User: The target is a bacterial Orn/Lys/Arg decarboxylase C-terminal domain-containing protein.

Target sequence: MGDLRTAFFLAYDDSQCEYLTAQETTEAIAGGRDVVSATFVTPYPPGFPVLVPGQVISRDVLAYMQALDTREIHGYRPDTGYRVFTEAALAEQMTDR

Starting minibinder: GLEEKLEEFKEMLEELENLDFDENEEKVAKIYMVAIDFRDELREAEDEEDDDEDDEDEEIREELKEVVGDILFNIARYVIRKNKNITLFRQ

A model of the two together, with the target as the first chain:
């Protein structure tokens, strides 16, 4: 497994990333997928990230995002969803095959 | 110019490395917001053909990317540690 800096580099590569809506993310987690954020997600207020590149999106984070009153969120839009690493990208980082 | 920006971000990185994040969350949030916005500016500037500059400006721009990246990395490590978040990448 690479270090957290590797997640930062992978996040720049659009071919290693995809977008999942909040509902798609919920369904993927329920299906057993580790959904890993490929970007910083920052609601304002408070202007501090709740997700960073390399962080697994937990059900607690999804619940927090759903409860937010604000629409000012850096790195997240409801119509496109969360930028996450593809399963293939993560598999390559765990095993180089 | 770019040299003034580099000095600004180097000062922010040095400040960040000497802060207790738990005691200074508002300041860390301000640094984060400035750094993430400027990262986006650097990405936009990279895509323009008219940004072919002399060797000194290109070197400064690359150093800016490194400093801004280090700021964001330090904040990301804190976010993962503070909330006991799970990562598939070693910190």
């Amino acid at each position: 497994m690479g270090d957290l800096r590797t997640a930062f580099f992978l996040a720049y590569d659009d071919s290693q990333c995809e977008y999942l809506t909040a509902q798609e993310t919920t369904e993927a987690i329920a299906g057993g997928r580790d959904v890993v954020s490929a970007t910083f997600v920052t609601p304002y207020p408070p202007g501090f990230p709740v997700l960073v590149p390399g962080q697994v999106i937990s059900r607690d984070v999804l619940a927090y995002m759903q409860a937010l009153d604000t629409r000012e969120i850096h790195g997240y839009r409801p119509d496109t969803g969360y930028r996450v690493f593809t399963e293939a990208a993560l598999a390559e980082q765990m095993t180089d095959r | 110019g770019l040299e003034e920006k580099l000095e600004e971000f180097k000062e922010m990185l040095e400040e960040l490395e000497n802060l207790d994040f738990d005691e200074n969350e508002e300041k860390v949030a301000k640094i984060y917001m400035v750094a993430i916005d400027f990262r986006d500016e650097l990405r936009e500037a990279e895509d323009e053909e008219d940004d072919d500059e002399d060797d000194e400006d290109e070197e400064i721009r690359e150093e800016l990317k490194e400093v801004v990246g280090d700021i964001l990395f330090n904040i990301a490590r804190y976010v993962i540690r503070k909330n006991k978040n799970i990562t598939l990448f070693r910190q």

Advisor: Every structure and outcome here comes from prediction, not from measurement.

User: In the computational model, do the binder edits R43M, F73D, L88V and F89V together tighten or loosen the complex?

Advisor: They loosen the modelled complex greatly, leaving no reliable placement. Originally, R43 hydrogen-bonds to target Y12, F73 rests against target L4, R5 and F8, and L88 and F89 cover a largely hydrophobic patch. Shrinking or charging these nonpolar side chains plausibly hurts, though no single edit can be blamed. The starting design remains the running best.

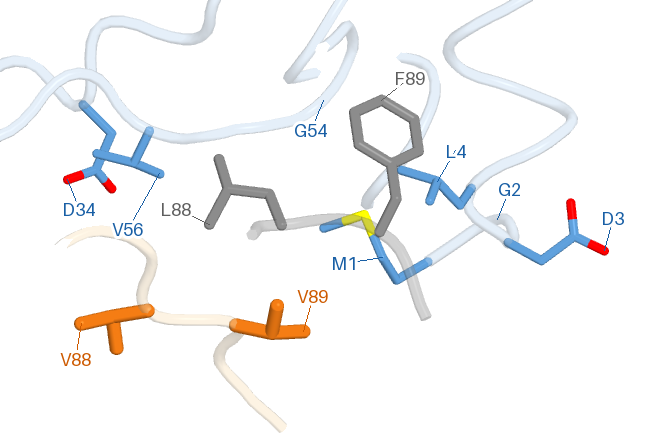
F89V and L88V overlaid on the earlier pose near target M1, L4 and V56, with old side chains gray, new ones orange and target residues blue. Dashes in these pictures mark polar contacts in a single prediction; only those that persist from model to model count as bonds in the text.

User: Tell me whether F89G alone affects binding.

Advisor: It seems to: predicted binding weakens, so the edit is dropped. The binder's F89 ring lies among target L4, A7, L10, F85 and L90. Glycine keeps no steady contact and the binder shifts, suggesting that this loop needs a side chain as an anchor.

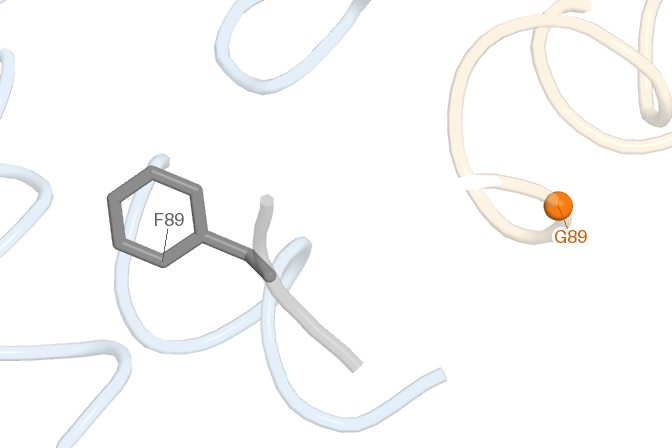
F89G, with the old binder overlaid on the new pose and no target residue close enough to draw.

User: Could D47N weaken the interaction?

Advisor: Unlikely; the predicted interaction stays similar. Neither side chain at this position in the binder's second helix holds a steady target contact, which may be why removing the charge matters little. The running best stands.

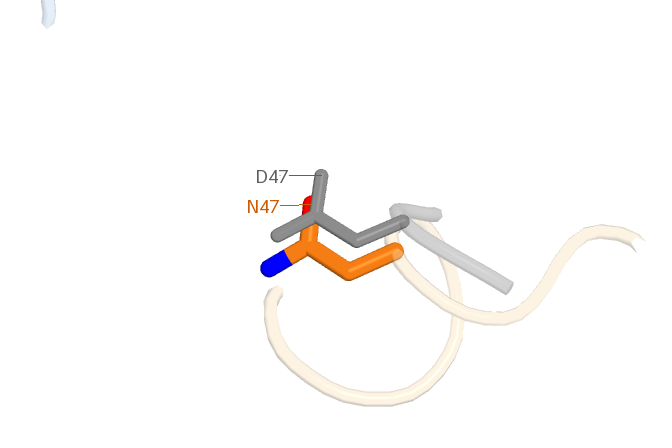
D47N, with no target residue close enough to draw.

User: Is the variant with I36P, F73L, L88I and F89D predicted to strengthen or weaken binding?

Advisor: It is predicted to weaken it greatly, and is set aside. The model cannot place it with confidence. Proline may distort the helix where I36 meets target F40 and H74, and aspartate brings charge to F89's nonpolar surroundings, but the four effects cannot be separated.

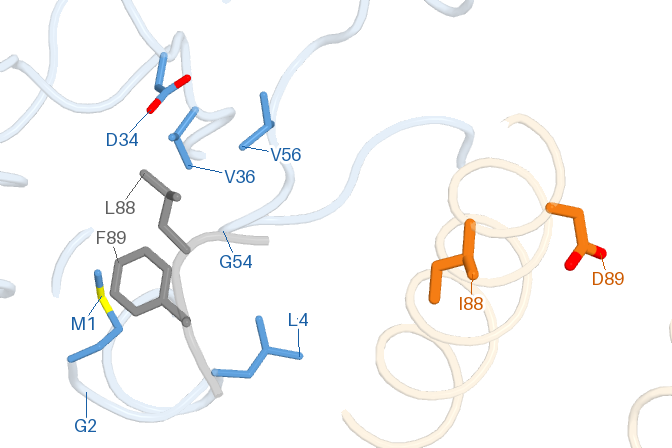
F89D and L88I overlaid on the earlier pose near target L4, V36 and V56.

User: Do R43E, I75K, L88M and Q91N disrupt association with the target?

Advisor: Yes, predicted association is severely disrupted, with no trustworthy pose, so none is kept. R43E reverses a charge beside target Y12, and I75K adds one near target F48 and P49. Either could be costly, as could altering L88's fit against target M1, V36 and V56.

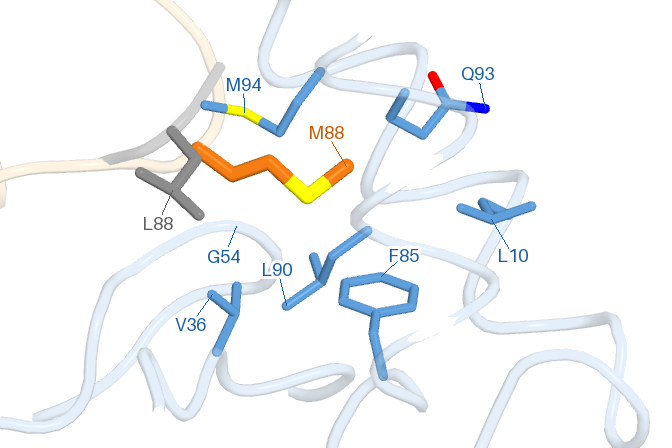
L88M with target L10, V36, F85 and L90.

User: Is the variant with A29N, F89I, R90K and Q91M predicted to bind more strongly?

Advisor: No, it appears to bind more weakly in the model, and is dropped. The binder's tail rearranges: I89 moves to target D34, V36 and V56, while M91 takes up target A7 and F85. K90 lacks R90's backbone hydrogen bonds to target G2 and L4, a loss the new contacts may not repay.

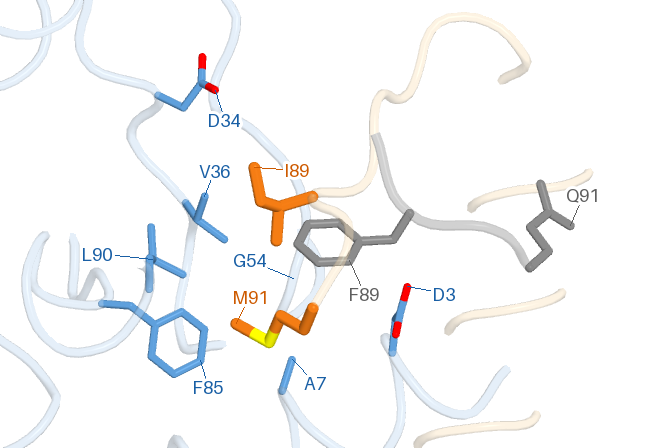
F89I and Q91M near target D3, A7, V36 and F85, with the old binder overlaid on the new pose.

User: Do G69I, I86L, R90Y and Q91L tighten or loosen the modelled complex?

Advisor: They loosen it, so the running best is unchanged. I69 gains contact with target F8 and F9, and binder positions 86 and 90 keep their backbone hydrogen bonds. However, binder D40 loses its hydrogen bond to target H74, which may contribute.

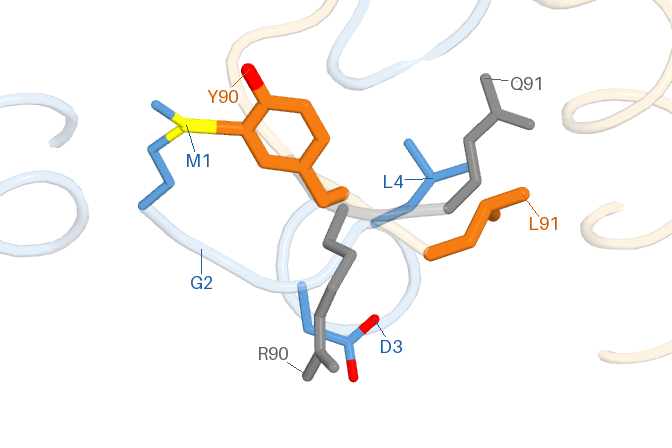
R90Y and Q91L beside target M1, G2, D3 and L4.

User: Tell me whether I36L, D47N, R77Y and F89Y affect binding.

Advisor: They seem to: predicted binding improves, and this candidate becomes the running best. L36 keeps target F40 and H74, while Y77 has no steady contact. N47 now hydrogen-bonds to the backbone of target Y12 and D14. Y89 settles against target D34, V36, V56 and L90, with a backbone hydrogen bond to target G54. D47N alone changed little, and I89 reached a similar site in a weaker candidate, so the gain may depend on the combination.

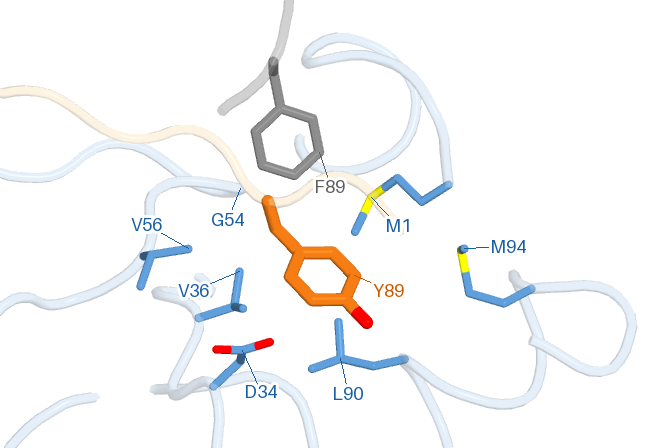
F89Y among target D34, V36, V56 and L90, with the old binder overlaid on the new pose.

User: Could K65S weaken the interaction?

Advisor: Yes, it is predicted to weaken it greatly, so K65 stays. This lysine in the binder's third helix lies against target Y12, and serine is probably too short to reach the ring. Binder Y32 also loses contact with target G47 and F48.

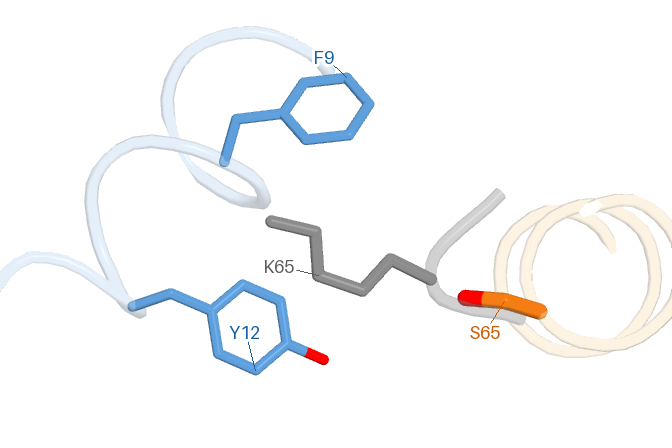
K65S beside target F9 and Y12.

User: Is R39N predicted to strengthen or weaken binding?

Advisor: It is predicted to strengthen it, and joins the running best. R39 hydrogen-bonds to the backbone of target F8 and touches target Y12 and F40. N39 instead nestles against F8 and Y12 and hydrogen-bonds to Y12. The compact amide may fit this aromatic patch better, and binder E46 also gains contact with Y12.

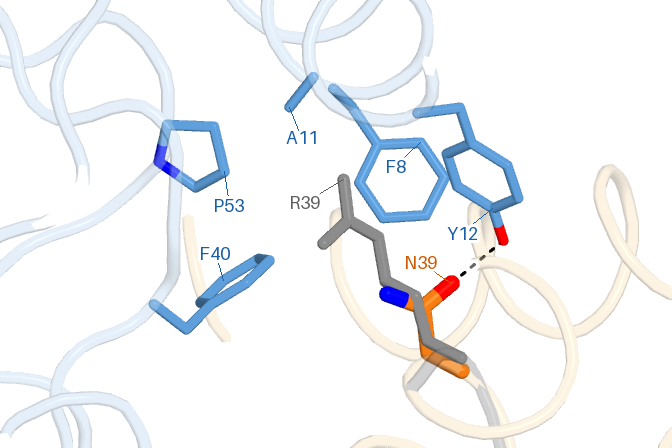
R39N with target F8, Y12 and F40.

User: Do Y32Q, F73L, I75V and T87K disrupt association?

Advisor: No, predicted association is about the same, and the running best stands. Q32 gives up tyrosine's hydrogen bond to target T42 and its broad contact from target F40 to P49, while L73 loses target F8 and F9. New contacts may compensate, including V75 with target F48 and binder I80 with target L4.

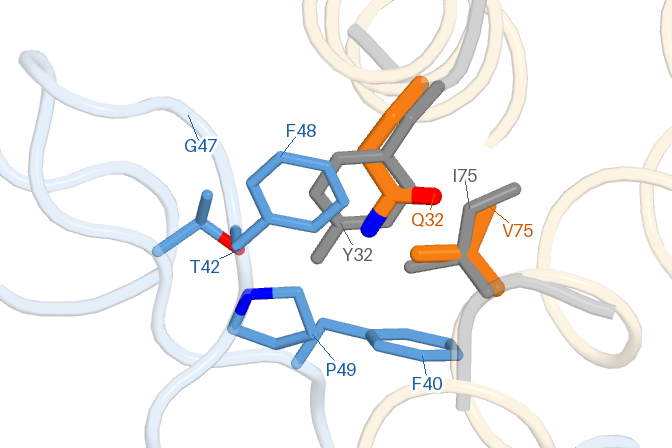
Y32Q and I75V with target F40, T42, F48 and P49.

User: Is the A29S variant predicted to bind more strongly?

Advisor: Yes, it appears stronger in the model and becomes the running best. Serine keeps alanine's contact with target F48 and adds a hydrogen bond to the backbone of target G47. A small hydroxyl probably satisfies that loop without crowding it.

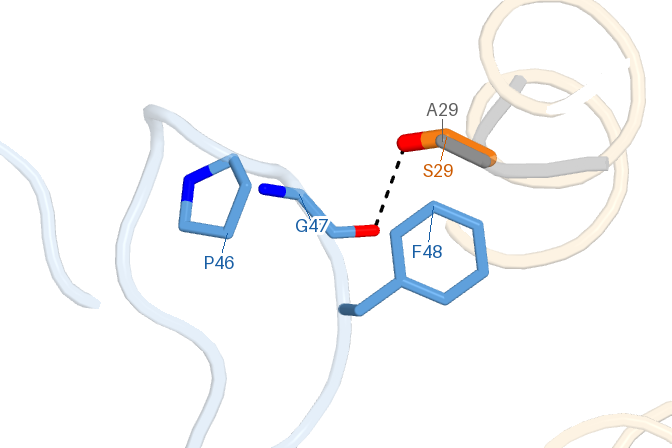
A29S beside target P46, G47 and F48.

User: Does K65M tighten or loosen the modelled complex?

Advisor: Neither; it is essentially unchanged, so lysine stays. Methionine keeps target Y12 and also touches target F9. Given the result with serine, a long, flexible side chain seems to matter more here than positive charge.

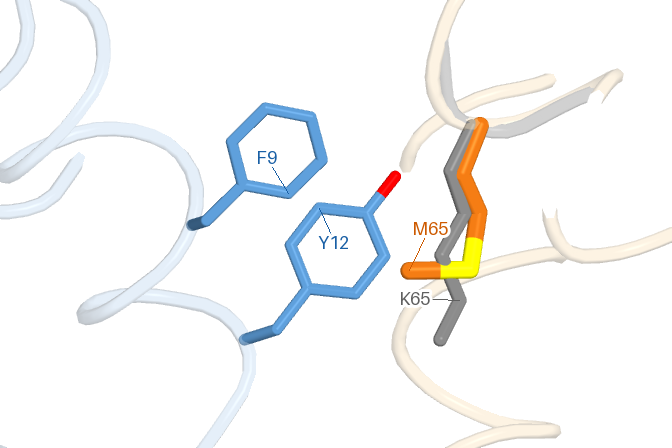
K65M beside target F9 and Y12.

User: Tell me whether D37N, N47G, Y78L and L88K affect binding.

Advisor: They seem to: predicted binding weakens sharply, and all are dropped. N37 lacks aspartate's hydrogen bond to target H74, and G47 in the binder loses the bonds to target Y12 and D14. L78 loses target F48, and K88 loses target Q55. The damage may be cumulative.

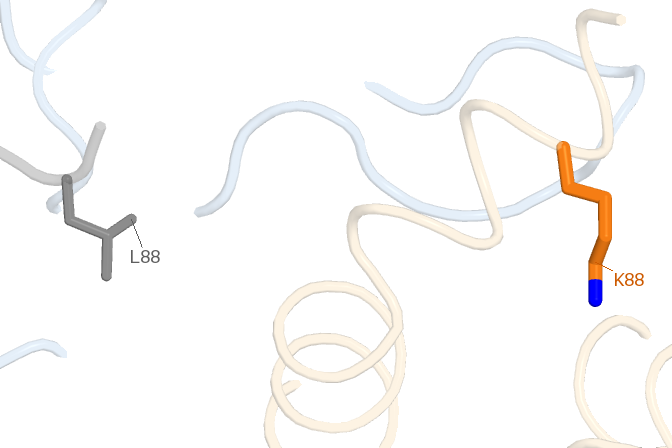
L88K, with the old binder overlaid on the new pose and no target residue close enough to draw.

User: Could E11R, E58K, F73L and R90G weaken the interaction?

Advisor: Unlikely; they are predicted to strengthen it, and all enter the running best. L73 keeps target L4 and R5 but loses F8, while binder I80 and L88 gain target L4. R11, K58 and G90 make no steady contact. Replacing two glutamates with basic residues might suit this acidic target, but the contacts do not clearly explain the gain.

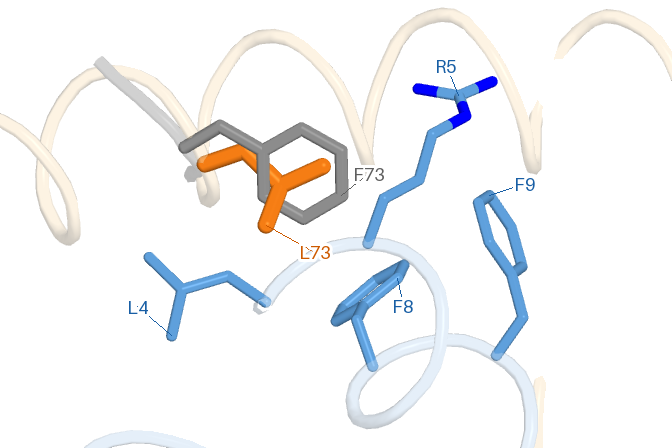
F73L with target L4, R5, F8 and F9.

User: Is the variant with S29T, D37T, R43M and K65F predicted to strengthen or weaken binding?

Advisor: It is predicted to weaken it greatly, and is not kept. T29 loses the hydrogen bond to target G47, and T37 the one to target H74. M43 and F65 still touch target Y12 but lose target R83 and F9, respectively. The missing hydrogen bonds are plausible causes, though neither is isolated.

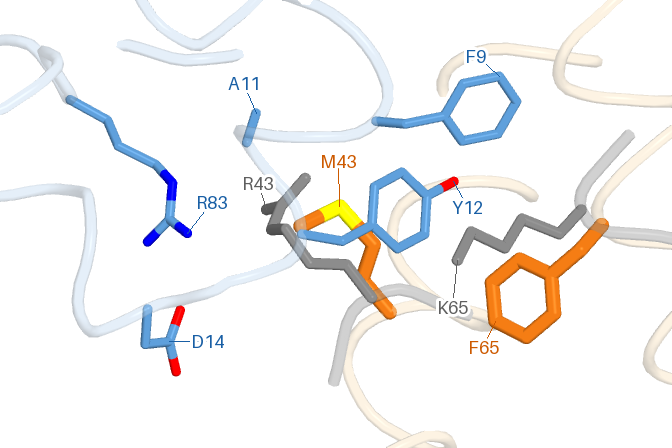
R43M and K65F with target F9, Y12 and R83.

User: Does T87K disrupt association?

Advisor: No, predicted association is essentially unaffected, and threonine stays. Lysine loses the close packing against target V56 but keeps the backbone hydrogen bond to it, which probably matters more than the side chain.

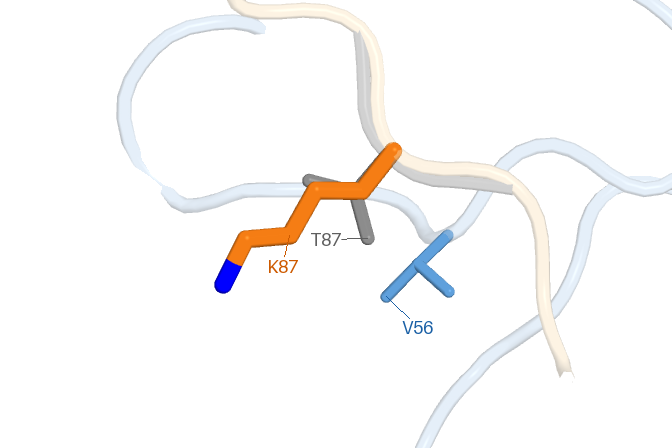
T87K beside target V56.

User: Which design is best overall, and what does this target want?

Advisor: The best carries E11R, A29S, I36L, R39N, D47N, E58K, F73L, R77Y, F89Y and R90G. It is predicted to bind far better than the start, with a confidently modelled interface.

Its sequence is: GLEEKLEEFKRMLEELENLDFDENEEKVSKIYMVALDFNDELREAENEEDDDEDDEDKEIREELKEVVGDILLNIAYYVIRKNKNITLYGQ

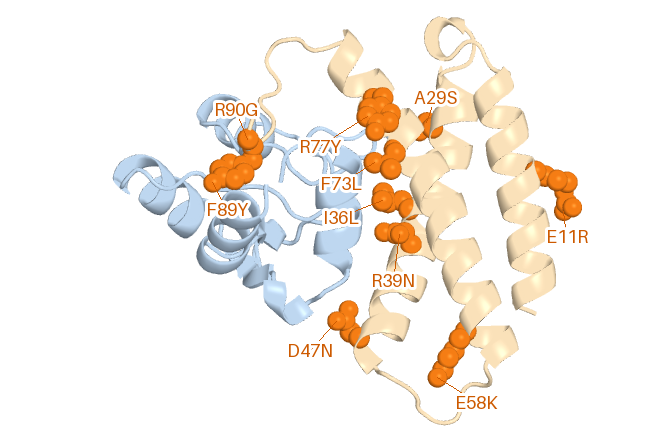
The final complex, with the target pale blue, the binder pale orange and side chains that differ from the start as orange spheres.

The predictions favor nonpolar cover for the target's exposed hydrophobic residues. Binder Y32, L36, L72 and A76 surround target F40, V28 and Y78 meet target F48, and L73 and I80 meet target L4. In the tail, they favor a bulky residue such as tyrosine at binder position 89, alongside backbone pairing with target G54 and V56.

Around these patches, they favor compact hydrogen-bonding side chains: S29 for the backbone of target G47, and N39 for target Y12. Binder N47 also bonds to the backbone of target Y12 and D14, D37 and D40 bond to target H74, and E66 and D70 form salt bridges with target R5. Binder position 65 seems to need a long, flexible side chain, such as lysine or methionine, against target Y12.

The clearest things to avoid are serine at binder position 65 and glycine at 89. Helical proline, charges in the hydrophobic patches and replacements of binder D37, R43 or L88 also accompany poor predictions, but only in combined edits, so their individual costs remain uncertain.